Client: The target is a nuclear transport factor 2 family protein from Pseudomonadota: MYDSKKIIELVERYFDATYRGDVAQLRTVFDARATVVGEVNGQPYFKTIDEYLDGVASRKSPKEIGDNVVMELLALDVQGNIAIAKLHVRMLGFNYYNYFTIIRQRDTWLVITKTLTNVK

The starting minibinder is: DDDDDDRLRREYDLRSRRGRDYVLVVTVRREYLDDDDDDDDDDARFEFVATVSPRDGDRPRFIGVGRTPTRDPRVSLEDVAEEALELVRLVLR

Predicted complex (target, then binder):
């Protein structure tokens, strides 16, 4: 229960930072070794966390353009020191699904992999 | 109702901040910690499964699975279900 709350708060911090385009806050969500992988518009996508955050910094945020977003946690499964989370994020004209793999480092939960796709 | 001392099922009616109605079904199950040591009788771990669905829909809005790391023998199955309810309230908007 205690760990589930921390992971829900981690996901909510991801949502808020993404909405505002806050790179400093967004960096606190991810392990420094994290990768962002999957596909966008059917094309393979692979970025280190630094490359991903550079992309966030280089574009207008949903907040800046007044975007109507959907950001929902769909599923959570916590087992020992690992977890998965399934997210639905509609923003900036894309309908994303993100699967997070999450690990505990000391007393901190961090995303180690964001796997994404967009669908119509 | 649950007729097993190691299992509990609860339903809750929920309303999101946006005014949509949901049903939460929580099942809680006691997990025994067997370390070959009698002092582990006070260490209870519970597994919960929480499923949130729109009242009139057939697709879940949220599914949560988790285990509590409690060591307090006074924690009941009901306490775990209530904690799961509070977690779901954080998830719903």
């Amino acid at each position: 229960m205690y760990d589930s709350k921390k992971i829900i708060e981690l996901v909510e911090r991801y949502f808020d930072a993404t909405y505002r385009g806050d790179v400093a806050q967004l960096r606190t969500v991810f392990d420094a070794r994290a990768t962002v992988v999957g596909e966008v518009n059917g094309q393979p996508y692979f970025k280190t966390i630094d490359e991903y955050l550079d992309g966030v910094a280089s574009r207008k945020s949903p907040k800046e353009i007044g975007d109507n977003v959907v950001m929902e946690l769909l599923a959570l499964d916590v087992q020992g020191n690992i977890a998965i989370a399934k997210l639905h994020v509609r923003m900036l004209g894309f309908n994303y699904y993100n699967y997070f793999t999450i690990i505990r480092q000391r007393d901190t939960w961090l995303v180690i992999t964001k796997t994404l796709t967009n669908v119509k | 109702d649950d007729d097993d001392d190691d299992r509990l099922r609860r339903e809750y009616d929920l309303r999101s901040r946006r005014g949509r109605d949901y049903v939460l079904v929580v099942t809680v199950r006691r997990e025994y910690l067997d370390d070959d040591d009698d002092d582990d009788d006070d260490d209870a771990r519970f597994e919960f499964v929480a499923t949130v669905s729109p009242r009139d829909g057939d697709r879940p809005r949220f599914i949560g699975v988790g285990r509590t790391p409690t060591r307090d023998p006074r924690v009941s199955l009901e306490d775990v279900a209530e904690e799961a309810l509070e977690l779901v309230r954080l998830v719903l908007r």

Consultant: All structures and binding outcomes here are computed predictions, untested by experiment.

Client: Is the binder substitution V65S predicted to give the target a stronger partner?

Consultant: Yes, a stronger one, and it becomes the reference. In binder strand 4, either residue makes backbone hydrogen bonds with target Leu76 and Val78. Valine only rests against target Asp77, whereas serine hydrogen-bonds to it, probably a better match for a carboxylate. Binder Arg67 also gains backbone pairing with target Val78.

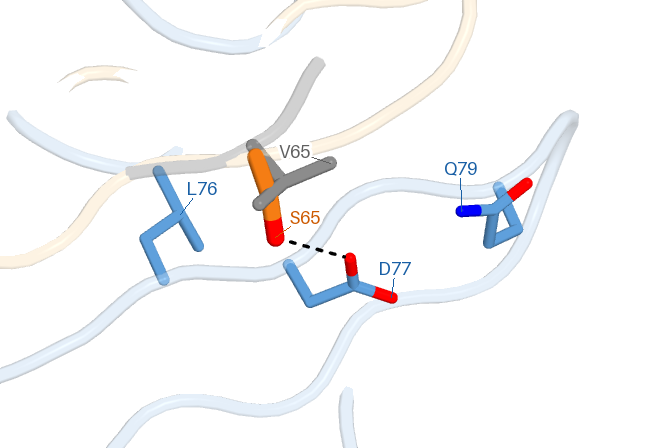
V65S, with the old side chain gray, the new one orange, and target Leu76, Asp77 and Gln79 blue. These views use one predicted model apiece and draw its polar contacts as dashes; the discussion ignores those that don't recur across predictions.

Client: Might the F62H mutant be expected to bind more poorly?

Consultant: Yes, far poorer binding is expected. Binder Phe62 lies along target Leu73, Leu74, Ala75 and Leu76. The mutant cannot be placed reliably, so its contacts are unknown, but histidine may be too polar for this hydrophobic stretch.

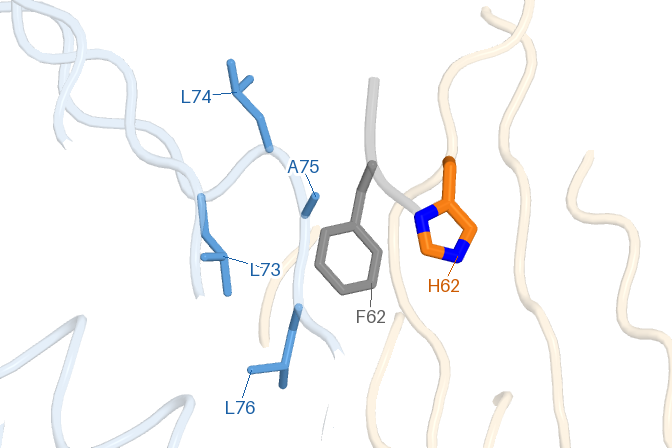
F62H laid onto the reference's pose, with target Leu73, Leu74, Ala75 and Leu76.

Client: Does G64L lose predicted affinity?

Consultant: No, it gains, and joins V65S in the reference. Binder Gly64 hardly reaches target Leu76, while leucine nestles against it, plausibly burying more hydrophobic surface. In the binder's helix, Val80 picks up target Met1 and Leu87 leaves target Ser4.

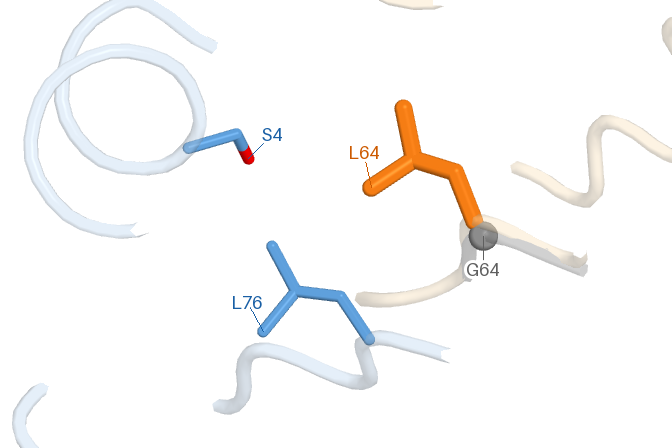
G64L with target Ser4 and Leu76.

Client: Would V91A make a stronger partner than this reference?

Consultant: No, a weaker one is predicted. Val91, in the binder's helix, touches target Ile8 and Leu73. Alanine keeps only Ile8 and seems too short to bridge them, although binder Leu87 regains target Ser4.

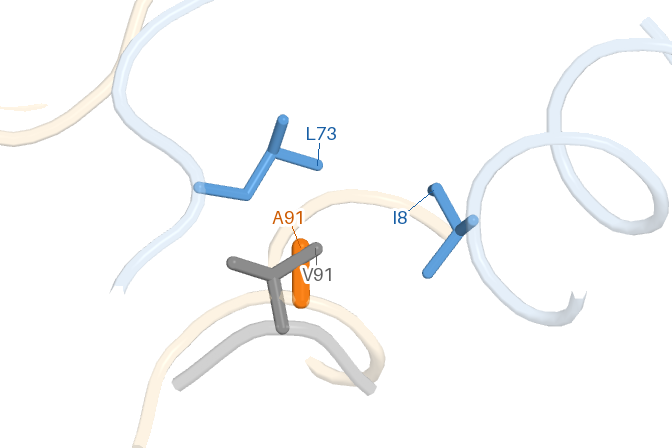
V91A with target Ile8 and Leu73.

Client: Should we expect poorer binding from L8A?

Consultant: No, predicted binding is similar, so the reference stays. Neither leucine nor alanine at this spot in binder strand 1 has lasting contact with the target. Binder Val80 loses target Met1, at no evident cost.

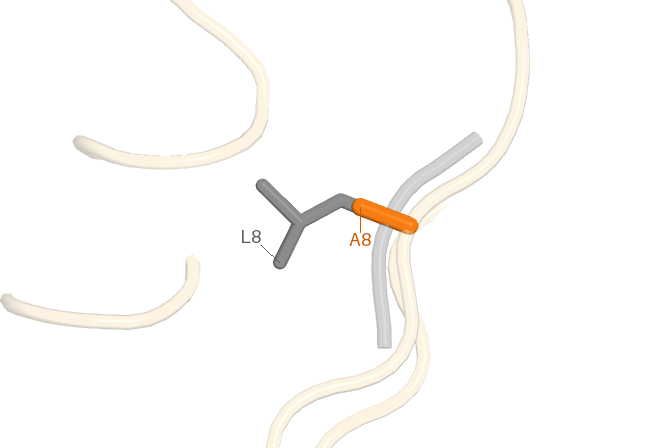
L8A, with no target residue near enough to draw.

Client: Does F62L cost the binder affinity?

Consultant: No, modelled affinity is preserved, though the reference keeps Phe62. Leucine holds target Leu73 and Leu74 but gives up Ala75 and Leu76. Binder Arg93 gains a salt bridge to target Glu12, and binder Val80 loses target Met1. Taken with histidine, this suggests that hydrophobicity matters more here than an aromatic ring.

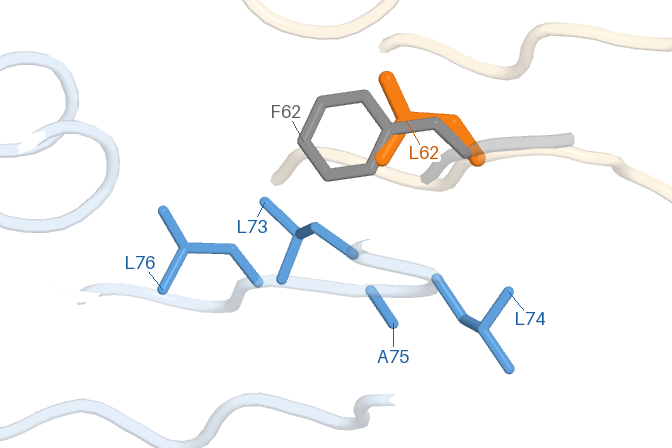
F62L with target Leu73, Leu74, Ala75 and Leu76.

Client: Does S53T give the target a stronger partner?

Consultant: No, an equivalent one is predicted, and it is set aside. In binder strand 3, neither serine nor threonine engages the target consistently. Binder Val80 again slips off target Met1.

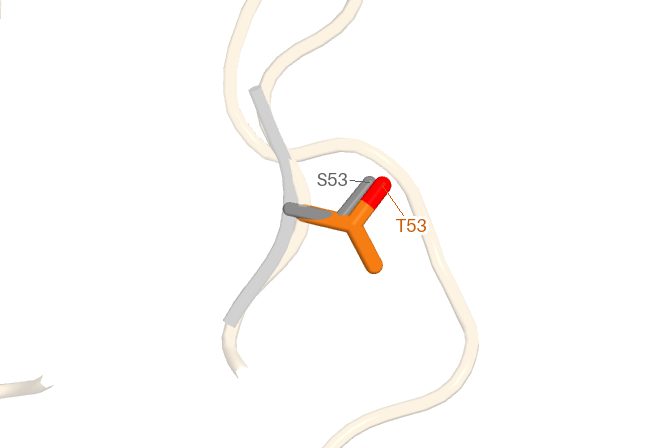
S53T, with no target residue close enough to show.

Client: Might V80A bind more poorly?

Consultant: Yes, poorer binding is expected. Binder Val80 sits against target Met1, which alanine only grazes. Binder Leu90 also trades target Ile8 for Lys5, and binder Arg93 pairs with target Glu12. Other mutants lose the Met1 contact harmlessly, so that alone cannot explain the result; the smaller side chain may alter how the helix sits.

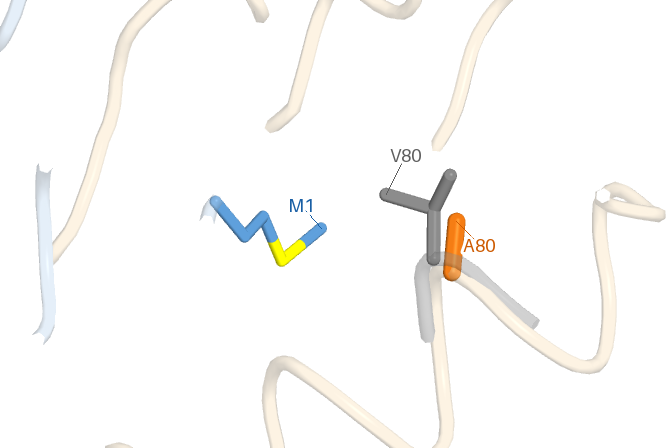
V80A with target Met1.

Client: Does the S65G mutant lose affinity?

Consultant: Yes, computed affinity falls. Glycine keeps the backbone pairing with target Leu76 and Val78 but has no hydroxyl to bond with Asp77. That loss, perhaps with a more flexible strand, is the likely cause. Binder Arg93 gains a salt bridge to target Glu12, while binder Val80 leaves target Met1.

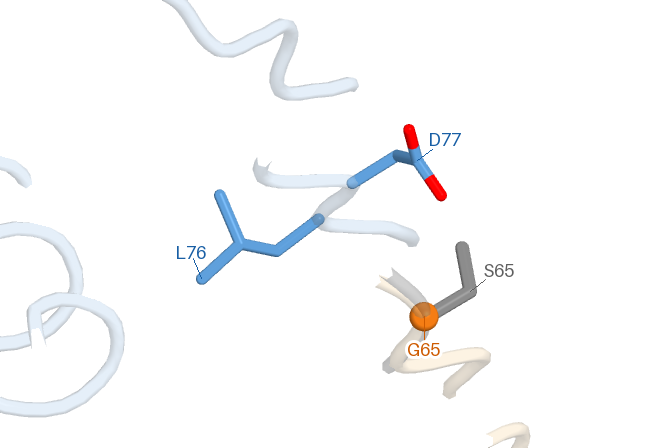
S65G with target Leu76 and Asp77.

Client: Is S65D a stronger partner than the reference?

Consultant: No, it is predicted to be far weaker. The backbone pairing survives, but serine's hydrogen bond to target Asp77 gives way to a carboxylate pressed against that same residue. Repulsion between the negative charges probably explains why this fares worse than glycine.

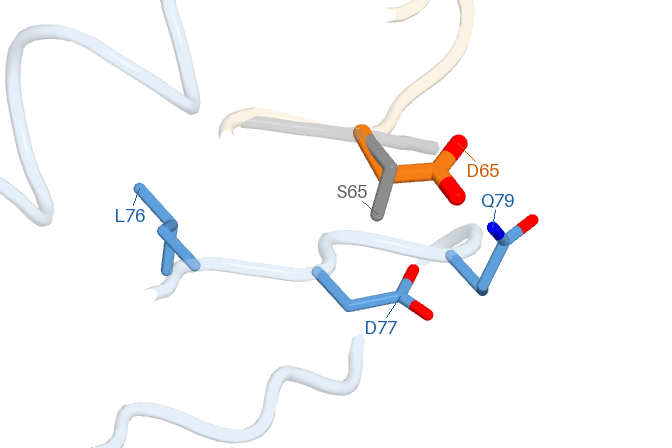
S65D with target Leu76, Asp77 and Gln79.

Client: Would you expect E83D to bind less well?

Consultant: No, similar binding is expected, and the reference stands. Glu83, in the binder's helix, touches target Met1 and hydrogen-bonds to the backbone of target Tyr2. The shorter aspartate keeps only Met1, so that bond looks dispensable. Binder Val80 also parts from target Met1.

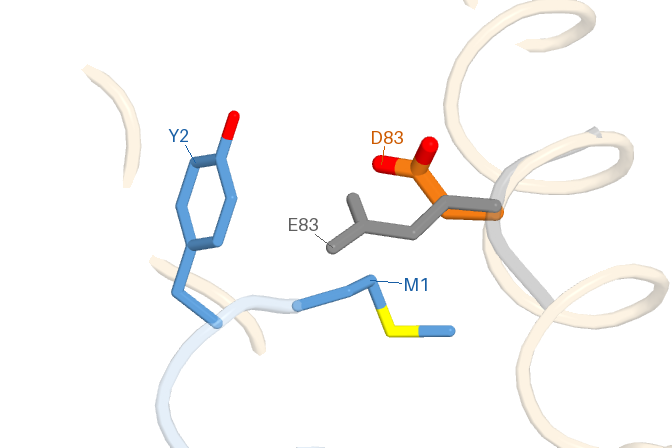
E83D with target Met1 and Tyr2.

Client: Is affinity lost with R61F?

Consultant: Yes, the predicted loss is large. Arg61, in binder strand 4, lies against target Glu72, forms a salt bridge with it, and hydrogen-bonds to the backbone of target Leu73. Phenylalanine can form neither bond and merely brushes target Glu72 and Leu74. Binder Phe62, Leu90 and Val91 also lose target Leu76, Ile8 and Leu73, respectively.

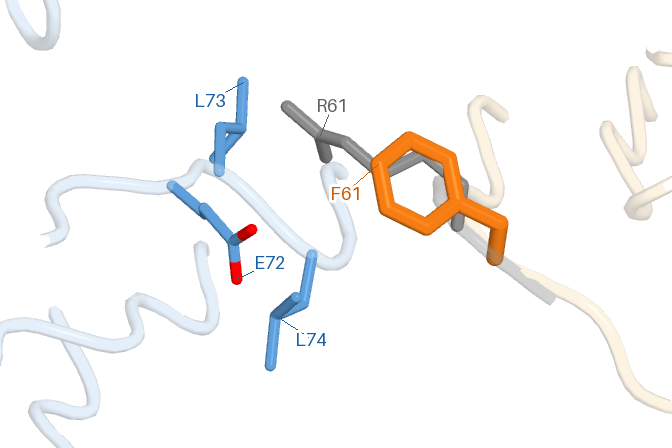
R61F with target Glu72, Leu73 and Leu74.

Client: Does R61H offer the target a stronger partner?

Consultant: No, a much weaker one is predicted. Histidine scarcely reaches target Glu72 and Leu74, and arginine's salt bridge and hydrogen bond are gone. Binder Phe62 loses target Leu76, and binder Leu90 loses target Ile8. Histidine is polar but shorter and mostly neutral, so this position appears to need reach and positive charge.

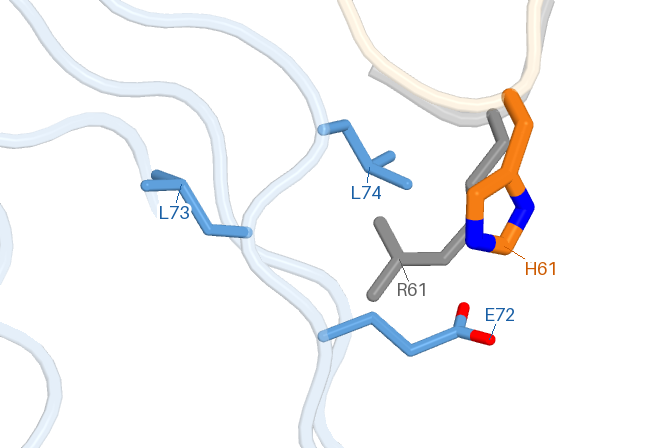
R61H with target Glu72, Leu73 and Leu74.

Client: Might I63V weaken binding?

Consultant: No, modelled binding is about the same, and the reference keeps Ile63. Both residues bond to target Leu74 and Leu76 backbone to backbone, which presumably lets one strand-friendly, branched side chain stand in for another.

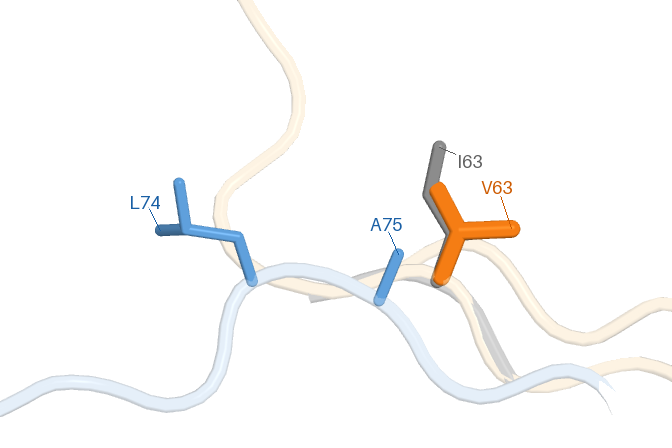
I63V with target Leu74 and Ala75.

Client: Does V91Y give up affinity?

Consultant: Yes, predicted affinity drops. Tyrosine keeps valine's contacts with target Ile8 and Leu73, adds target Glu12, and hydrogen-bonds to the Leu73 backbone. However, binder Phe62, Val80 and Leu90 lose target Leu76, Met1 and Ile8, respectively. The bulky ring may earn its contacts by unsettling the surrounding packing.

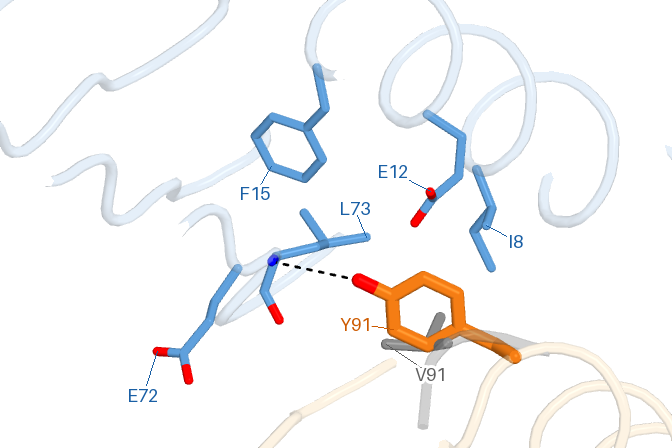
V91Y with target Ile8, Glu12, Phe15, Glu72 and Leu73.

Client: Would V91K be a stronger partner?

Consultant: No, a weaker one is expected. Lysine retains target Leu73 but not Ile8. Binder Arg61 loses its bonds to target Glu72 and Leu73, and binder Phe62 loses target Leu76. A long, charged side chain seems ill suited to this hydrophobic spot.

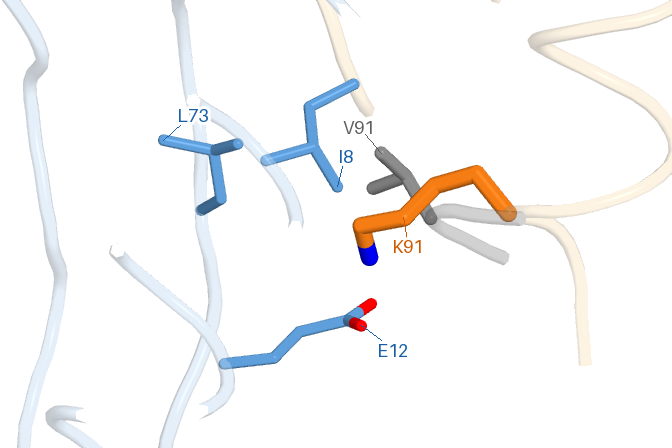
V91K with target Ile8, Glu12 and Leu73.

Client: Which design is best overall?

Consultant: The reference carrying V65S and G64L, with a confidently modelled interface and far better predicted binding than the start: DDDDDDRLRREYDLRSRRGRDYVLVVTVRREYLDDDDDDDDDDARFEFVATVSPRDGDRPRFILSGRTPTRDPRVSLEDVAEEALELVRLVLR

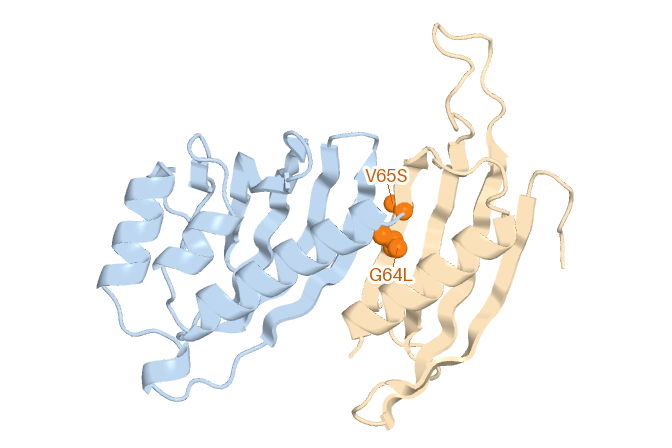
The final complex, with the target pale blue, the binder pale orange, and the V65S and G64L side chains as orange spheres.

Client: What does this target want from a binder?

Consultant: The predictions favor a binder strand whose backbone, at positions 63, 65 and 67, pairs with target Leu74, Leu76 and Val78. Along it, they favor arginine at 61 for target Glu72, a hydrophobic phenylalanine or leucine at 62 for target Leu73 and Leu74, leucine at 64 for target Leu76, and serine at 65 to hydrogen-bond with target Asp77. In the binder's helix, they favor compact, hydrophobic valines at 80, beside target Met1, and at 91, against target Ile8 and Leu73.

Binder positions 8, 53, 63 and 83 tolerate the substitutions tried. The predictions argue against trading Arg61 for a ring, placing polar histidine at 62, putting glycine or especially a negative charge at 65, shrinking either helix valine, or adding bulk or charge at 91.